Client: The target is a KH domain protein from Candidatus Lokiarchaeota, possibly one domain of a longer chain. KH domains are best known for binding RNA or single-stranded DNA. These are the starting sequences.

Target: MSLNKDRLAVAIGKEGSTKAHIEKLTGTKIFIDSISGNYRVESNPDFNSSDLFDENESPGLRIYMTQHILQAINHGFNPDKALKLLDSEYILEIIDLEKIVGHSEKKLKRIKGRLIGDKGKIRNSFEQFSGAQFSIYKKYIALIGNFETIKVAKKGINMIIQGFPHKTVLGYLTRKYQEKKQEEFTKMWKPVI

Starting binder, a 63-residue minibinder: NELINKIIKALENVVDMLVDAQQGDEVDESDSEISAFVESLSPEEREQLLFILVKLVRRLRKQ

This is the structural model for those sequences.
């Protein structure tokens, strides 16, 4: 496992503060080779418990969660967003655009441009109306969210890739957002039997 | 509930094996059938299985 060289500083942070923060939260030790970007994660032998993990939980689970946080940072998320993955309802979804649209640099650049939109308007609309956190980094799209928010975001992304007009895609996202708001309002007023 | 705890511990043991294999560490061979299965998986298959198992363990512990 490795970090891209342009993501190393983000993962480590000023004076190692980001790395240390992740290690404290997960009870792990992160070893990064600053030359290659290769890293490994080990359980911290001094770990007893934290608010998120107790001593009875497996070290492998804490290591896995740490690896996923680093993977999110490696795909363009800042650490605060990547740390959302500590919540068990949140997942990281990585979409390899090159596998979908092929090796054409022209087509890849066009799709990324359509996903961002003028001054980031489309990207911002995806985040606002789907509820997913959205990152575009190199040939990848990365999403952080719960299962339902990821499902909505992926369909919107597929529509953009298929060439649907932005108005149609935004209409879909807005409709799903309104459906979610109506569903939440209905739950608030209906007793659970 | 004692059964649920046993299931959680068994799943966590497999998670530990998968993480060890993923990082090139020695896999615990106390259950030779499970360790052989884990070692037979591709890196991609291990990652897919890890994803499912971690989600499942976290959900079961939430109960």
């Amino acid at each position: 496992m490795s970090l891209n060289k342009d993501r190393l500083a983000v993962a480590i942070g000023k004076e190692g503060s980001t790395k240390a923060h992740i290690e404290k939260l997960t009870g792990t030790k992160i070893f990064i080779d600053s030359i290659s970007g290769n890293y490994r994660v080990e359980s911290n032998p001094d770990f007893n418990s934290s608010d998120l993990f107790d001593e009875n939980e497996s070290p492998g689970l804490r290591i896995y969660m740490t690896q996923h946080i680093l993977q999110a940072i490696n795909h363009g998320f800042n650490p605060d967003k990547a740390l959302k993955l500590l919540d068990s309802e949140y997942i990281l979804e990585i979409i390899d655009l090159e596998k979908i649209v092929g090796h054409s640099e022209k087509k890849l650049k066009r799709i990324k441009g359509r996903l961002i939109g003028d001054k980031g308007k489309i990207r911002n609309s995806f985040e606002q109306f789907s509820g997913a956190q959205f990152s575009i980094y190199k040939k990848y799209i990365a999403l952080i969210g719960n299962f339902e928010t990821i499902k909505v975001a992926k369909k919107g992304i597929n529509m953009i890739i298929q060439g649907f007009p932005h108005k149609t895609v935004l209409g879909y996202l807005t409709r799903k957002y309104q459906e979610k708001k109506q569903e939440e309002f209905t739950k608030m007023w209906k007793p659970v039997i | 509930n004692e059964l649920i705890n046993k299931i959680i511990k068994a799943l966590e043991n497999v998670v530990d094996m998968l993480v060890d294999a993923q990082q090139g560490d020695e896999v615990d061979e106390s259950d030779s059938e499970i360790s052989a299965f884990v070692e037979s998986l591709s890196p991609e298959e291990r990652e897919q299985l890890l994803f499912i198992l971690v989600k499942l363990v976290r959900r079961l512990r939430k109960q």

How does the starting design sit?

Consultant: Nothing here was measured in a laboratory: the structures and the binding effects alike are computed predictions. In the model, the binder lays helix 1 and helix 3 on the target. On helix 1, binder V15 and V19 cover target G60, with V19 also reaching I63. Binder D16 hydrogen-bonds to target S58 and the backbone of G60, and binder Q22 and Q23 work around target M1, V41 and Q67. In the loop that follows, binder D25 forms a salt bridge with target R40. On helix 3, binder L50 and V54 rest on target Y64, F51 meets I91, E47 hydrogen-bonds to H68, and R58 and R61 reach the target's L61, S88 and N56–E57 region.

Client: Trial 1 makes E12Y/E47L, one replacement on each of those helices. What is the outcome?

Consultant: For E12Y/E47L the predicted effect is negative, so the starting design remains the best design so far. Binder E12 touches target S58, and Y12 spreads over E57, S58 and L61. Meanwhile E47 gives up its hydrogen bond to target H68, and L47 finds little in exchange. Binder Q22 and Q23 also lose contacts with target M1 and Q67. A plausible reason is that leucine cannot replace a polar partner for H68, but the trial doesn't separate the two replacements.

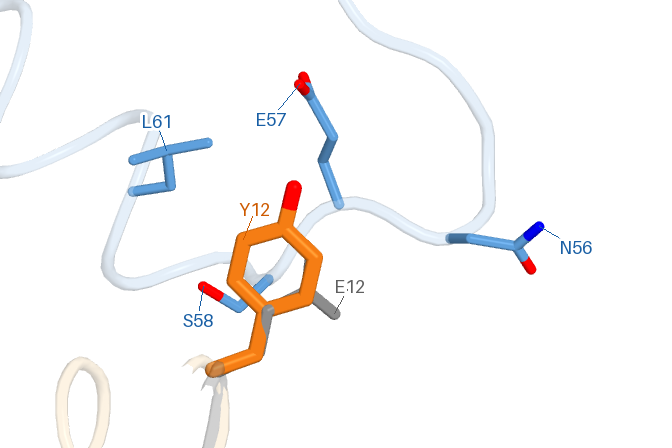
Close-up of E12Y, with the old side chain in gray, the new one in orange and target residues N56, E57, S58 and L61 in blue. The close-ups each come from a single predicted structure, whose polar contacts are dashed; some don't hold up in repeat predictions, and the text doesn't count them.

Client: Trial 2 returns to the same two helices with E12G/K55R. How does that pair do?

Consultant: With E12G/K55R the predicted effect is positive, and both replacements are carried forward. G12 has no side chain, yet its backbone hydrogen-bonds to target S58. R55 now rests against target I91, which K55 hardly reached, and binder V15 gains L61. One hydrogen bond, from binder Q23 to target Q67, is lost. Arginine's larger side chain may help it cover I91, though the gain belongs to the pair.

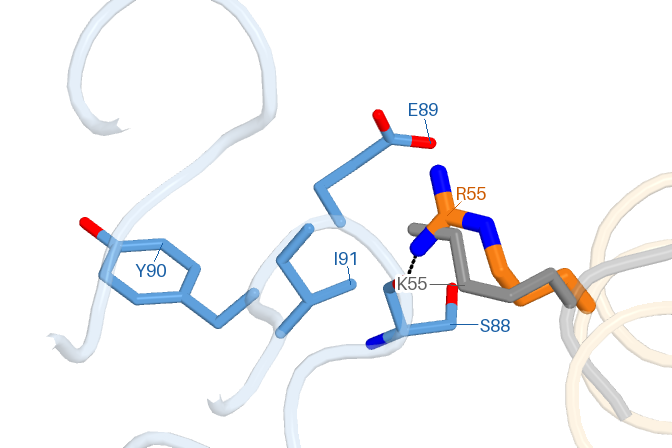
Close-up of K55R, with target residues S88, E89, Y90 and I91.

Client: Trial 3 is N5E/V19M, both on helix 1. Does either matter?

Consultant: N5E/V19M leaves the prediction about where it was: the predicted effect is neutral, and neither replacement is kept. Position 5 has no steady target contact before or after. M19 keeps V19's contacts with target G60 and I63 and adds Y64. Elsewhere, binder K62 gains a salt bridge with target D87, while Q22, Q23 and R58 each lose a contact. Gains and losses may simply offset each other.

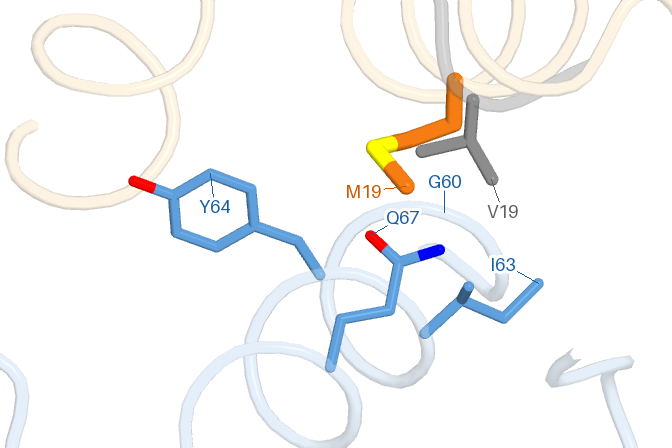
Close-up of V19M, with target residues G60, I63, Y64 and Q67.

Client: Trial 4 swaps two polar residues of helix 1 for nonpolar ones, D16L/Q22F. What happens?

Consultant: The predicted effect of D16L/Q22F is strongly negative, and the best design so far is unchanged. Binder D16 had hydrogen bonds to target S58 and to the backbone of G60; L16 only touches G60. Binder Q22 had contact with target M1 and a hydrogen bond to Q67; F22 has little more than a graze of M1. The likely cause is the loss of hydrogen bonds that nonpolar side chains cannot make, but how much each position contributes is unknown.

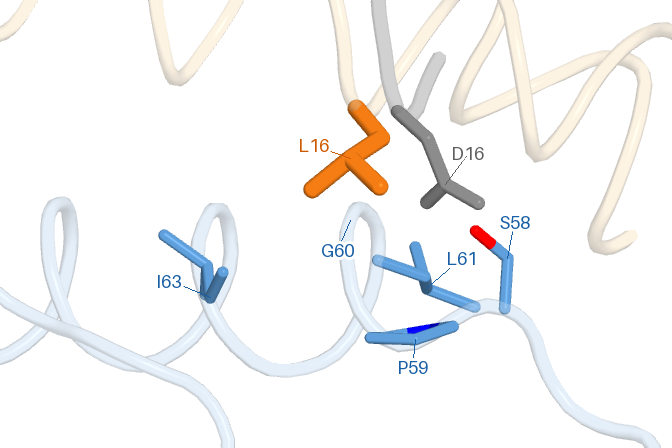
Close-up of D16L, with target residues S58, P59, G60, L61 and I63.

Client: Trial 5 moves to helix 3 with V54L/R61E. How does it compare?

Consultant: V54L/R61E also has a strongly negative predicted effect, so it is dropped. L54 touches the same target residues as V54, L61 and Y64. The clearer change is at 61, where binder R61 had salt bridges with target D54 and E57 and a hydrogen bond to the backbone of N56. E61 instead sets a negative charge beside target E57. Like charges repel, which probably explains much of the drop, though V54L was not tested alone.

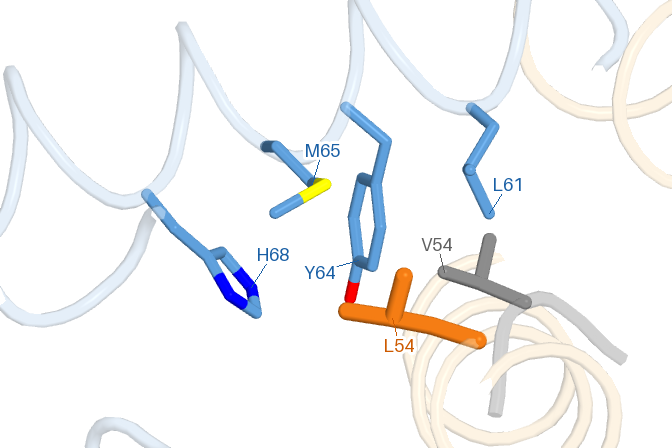
Close-up of V54L, with target residues L61, Y64, M65 and H68.

Client: Trial 6 stays on helix 3 with F51M/R59Q. Is aromatic F51 needed?

Consultant: Apparently not: for F51M/R59Q the predicted effect is neutral, and the best design so far stands. Binder F51 rests on target I91, whereas M51 leaves it and only skims Y64. Position 59 has no steady target contact with either residue. The F51 contact may therefore be worth little, although two opposing effects could also cancel.

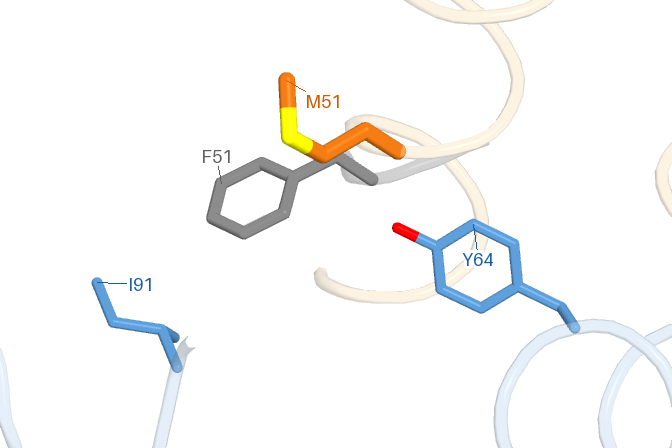
Close-up of F51M, with target residues Y64 and I91.

Client: Trial 7 replaces neighbors on that helix, E47M/L50V. What is the result?

Consultant: E47M/L50V is set aside, since the predicted effect is negative. In the current design E47 has no steady contact, and M47 gains one with target Y64. V50 still touches Y64, as L50 did. Losses appear elsewhere: binder V15 leaves target L61, Q22 loses its hydrogen bond to Q67, and R55 leaves I91. Valine's smaller size may fill the space by Y64 less well, but the paired replacements leave that open.

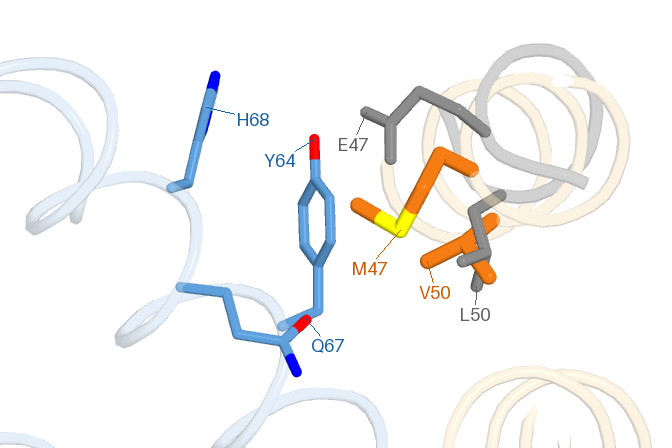
Close-up of E47M and L50V, with target residues Y64, Q67 and H68.

Client: Trial 8 is a single replacement on helix 3, V57F. Does a larger side chain suit that spot?

Consultant: Not by this prediction: V57F has a negative predicted effect, and V57 stays. Both V57 and F57 touch target L61. With F57, however, binder V15 loses L61 and R58 loses M65, while Q23 regains a hydrogen bond to Q67. The bulk of phenylalanine may crowd its neighbors around L61.

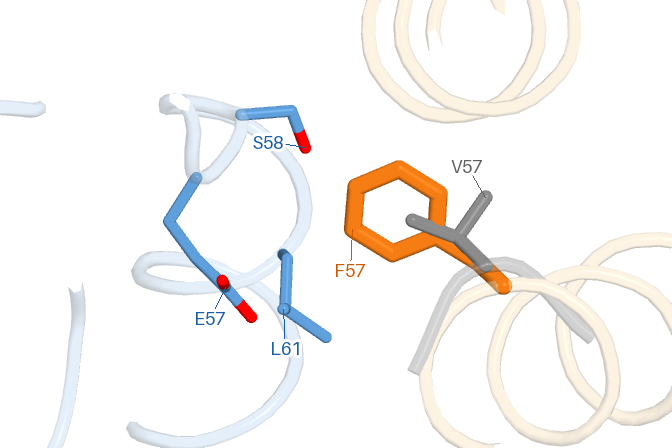
Close-up of V57F, with target residues E57, S58 and L61.

Client: Trial 9 pairs a replacement at the binder's first residue with one on helix 1, N1S/V15I. Where does it land?

Consultant: N1S/V15I has a positive predicted effect and becomes the best design so far, with both replacements kept. The listed contacts do not explain it. Position 1 has no steady target contact, and I15 touches target G60 and L61 just as V15 did. Isoleucine is slightly larger and equally nonpolar, so it may fill that contact better, but N1S cannot be ruled out as a contributor.

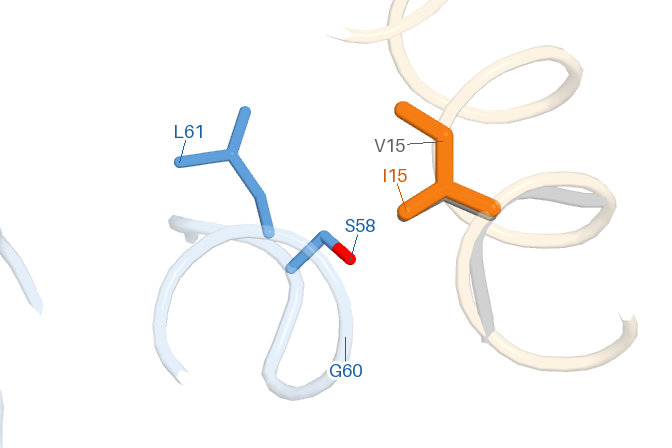
Close-up of V15I, with target residues S58, G60 and L61.

Client: Trial 10 revisits position 12 and adds the loop: G12F/D25N. What does the prediction say?

Consultant: For G12F/D25N the predicted effect is negative, and neither is kept. F12 gains contacts with target D54, E57 and S58, where G12 had barely any. N25, being neutral, loses D25's salt bridge with target R40. Binder I15, F51 and R55 also lose contacts with L61 or I91. Loss of charge at 25 is one likely cost, and the trial cannot say how much F12 adds to it.

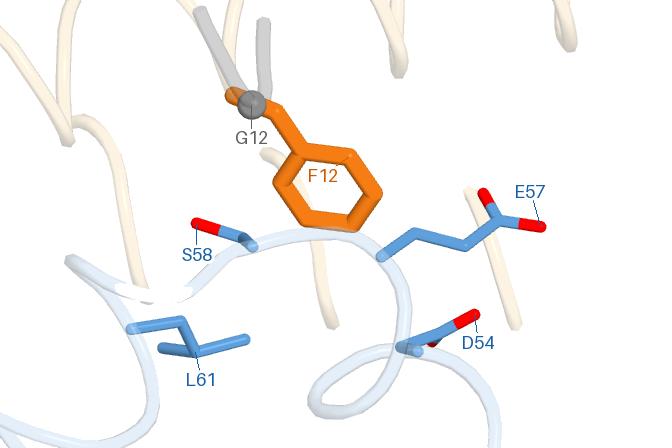
Close-up of G12F, with target residues D54, E57, S58 and L61.

Client: Trial 11 is I15F/R61H, one replacement on each main helix. And this one?

Consultant: I15F/R61H carries a strongly negative predicted effect, leaving the best design so far in place. F15 keeps target G60 and L61 and adds Y64. H61 still touches N56 and E57, but the salt bridge with E57 and the hydrogen bond to the backbone of N56 are gone. Histidine is a less dependable positive charge than arginine, which may account for part of the loss; F15's share is unresolved.

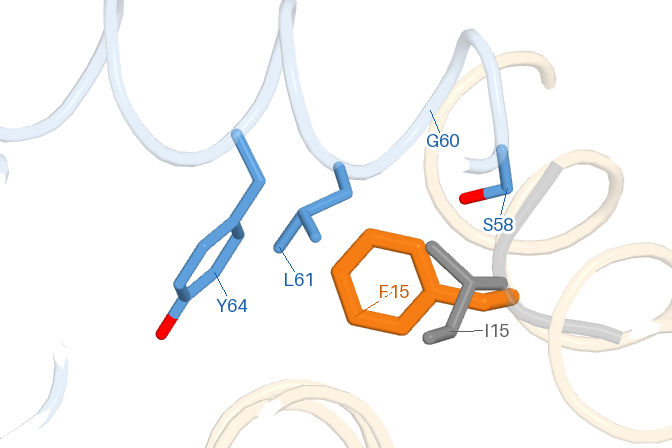
Close-up of I15F, with target residues S58, G60, L61 and Y64.

Client: Trial 12 puts G12Q/Q22W on helix 1. Can those side chains find partners?

Consultant: They do, yet the predicted effect of G12Q/Q22W is strongly negative, and the design is rejected. Q12 hydrogen-bonds to the backbone of target N56 and touches S58. W22 covers target Y64 and Q67, but Q22's contact with M1 and hydrogen bond to Q67 disappear. Binder I15 and V57 both leave L61, and E47 loses H68. Tryptophan's size may disturb the fit, though the pair was tested only together.

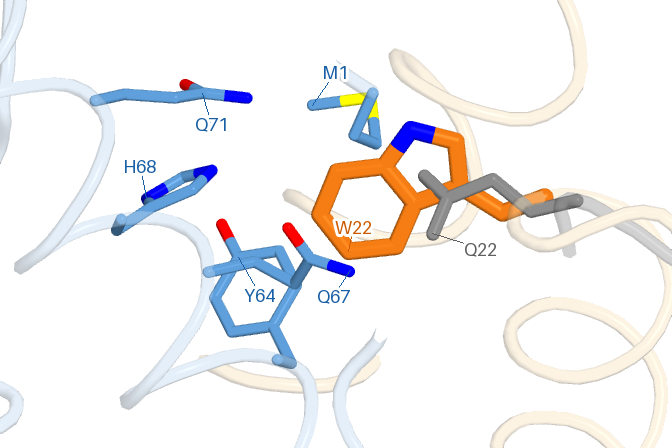
Close-up of Q22W, with target residues M1, Y64, Q67, H68 and Q71.

Client: Trial 13 tests position 51 alone, with F51Q. Does a polar side chain work there?

Consultant: F51Q makes little difference: the predicted effect is neutral, so F51 remains. Q51 gives up target I91 and hydrogen-bonds to H68. Binder E47 shifts its hydrogen bond from H68 to Y64, and Q22 and R61 each lose one. The new polar contact may roughly pay for the lost nonpolar one.

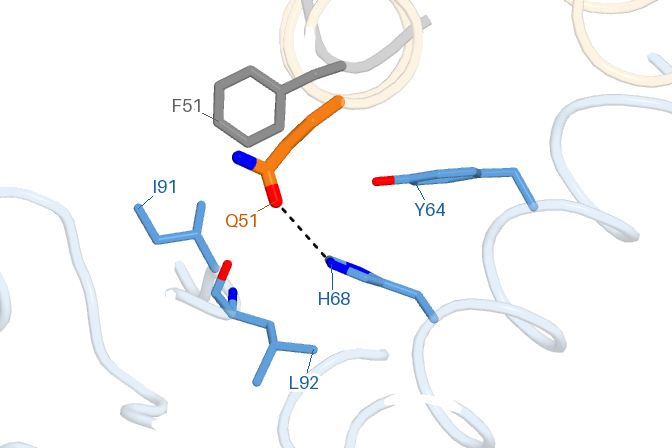
Close-up of F51Q, with target residues Y64, H68, I91 and L92.

Client: Trial 14 tests position 12 alone, with G12K, near acidic E57 of the target. Does the added charge count?

Consultant: Not in its favor: G12K has a strongly negative predicted effect, and G12 stays. K12 touches target S58 but forms no salt bridge with E57. Binder R61 loses its contact with E57 and its hydrogen bond to the backbone of N56, and V57 leaves L61. Any side chain at 12 takes up room that glycine leaves free, which may be what displaces these neighbors.

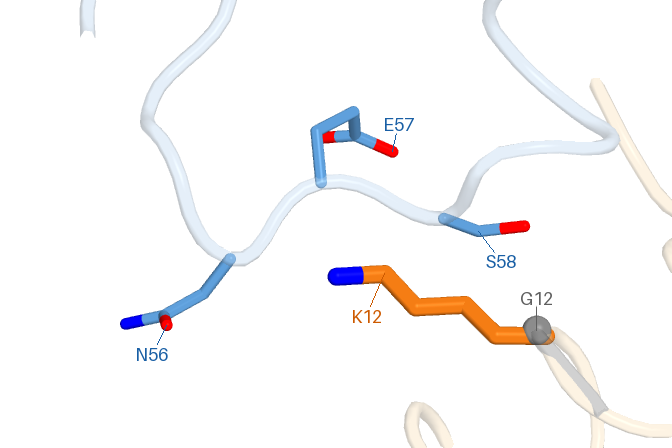
Close-up of G12K, with target residues N56, E57 and S58.

Client: Trial 15 is L50W, a large aromatic replacement on helix 3. How does it fare?

Consultant: L50W is strongly negative in predicted effect and is not carried forward. W50 keeps target Y64 and adds Q67, and binder Q23 gains R40. Against that, binder I15 and V57 leave L61, and Q22 leaves M1. Tryptophan is probably too large here, gaining local contact at the expense of the surrounding fit.

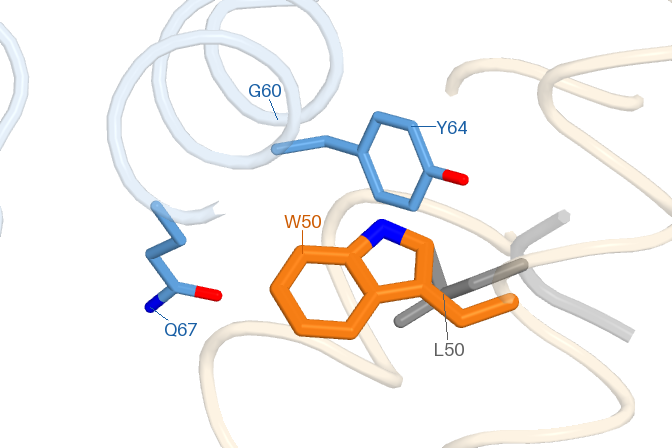
Close-up of L50W, with target residues G60, Y64 and Q67.

Client: Trial 16 is V19I on helix 1. What does that small change do?

Consultant: V19I has a positive predicted effect and is kept. I19 holds target G60 and I63 and adds Y64, while binder Q23 gains contact with R40. The extra nonpolar bulk may help, but contact with Y64 alone doesn't settle it, because M19 made that contact too, alongside N5E, without a gain.

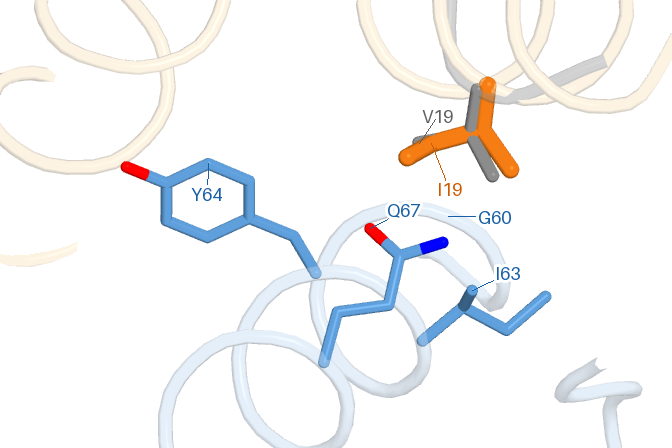
Close-up of V19I, with target residues G60, I63, Y64 and Q67.

Client: So which design finishes as the best?

Consultant: The one from trial 16. It carries N1S/E12G/V15I/V19I/K55R, and against the starting design its predicted effect is strongly positive, with a confidently modelled interface.

Final binder: SELINKIIKALGNVIDMLIDAQQGDEVDESDSEISAFVESLSPEEREQLLFILVRLVRRLRKQ

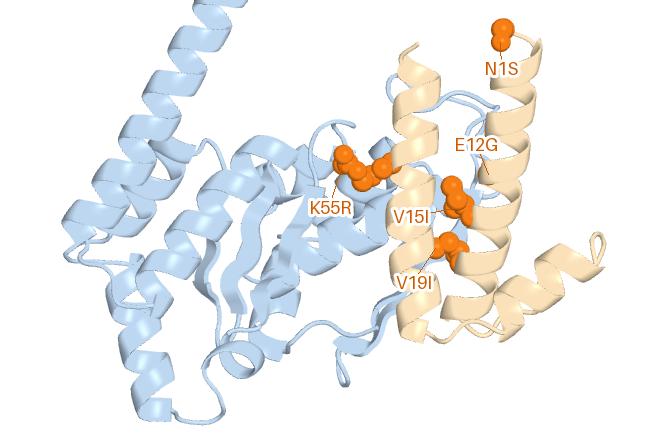
The whole final complex, with the target in pale blue, the binder in pale orange and the side chains that differ from the start as orange spheres.

Client: What does this target want from a binder?

Consultant: The predictions favor compact nonpolar side chains facing target G60, L61, I63 and Y64. Isoleucine does well at binder positions 15 and 19, though V15I was tested only with N1S. Leucine at 50 and valine at 57 are favored over the larger aromatics tried there. V54 also belongs to this surface, but its one replacement came with R61E.

Around that core, polar and charged groups need matching partners. The predictions favor keeping D16 for target S58 and G60, Q22 for M1 and Q67, and R61 for the acidic D54 and E57. Replacing any of these went with a large predicted loss, always alongside a second replacement. D25 opposite R40 and E47 near H68 look worth keeping on weaker evidence, again from pairs.

Position 12 favors glycine: every larger side chain tried in its place scored lower in the predictions, and G12K did so alone. Position 51 is tolerant, with phenylalanine, methionine and glutamine predicted about equal. R55 against I91 is promising but was never isolated.

What to avoid is bulk beside L61 and Y64, negative charge near E57, and judging a replacement only by the contacts it gains. Several replacements here reach more of the target while their neighbors let go, and the predicted effect is negative.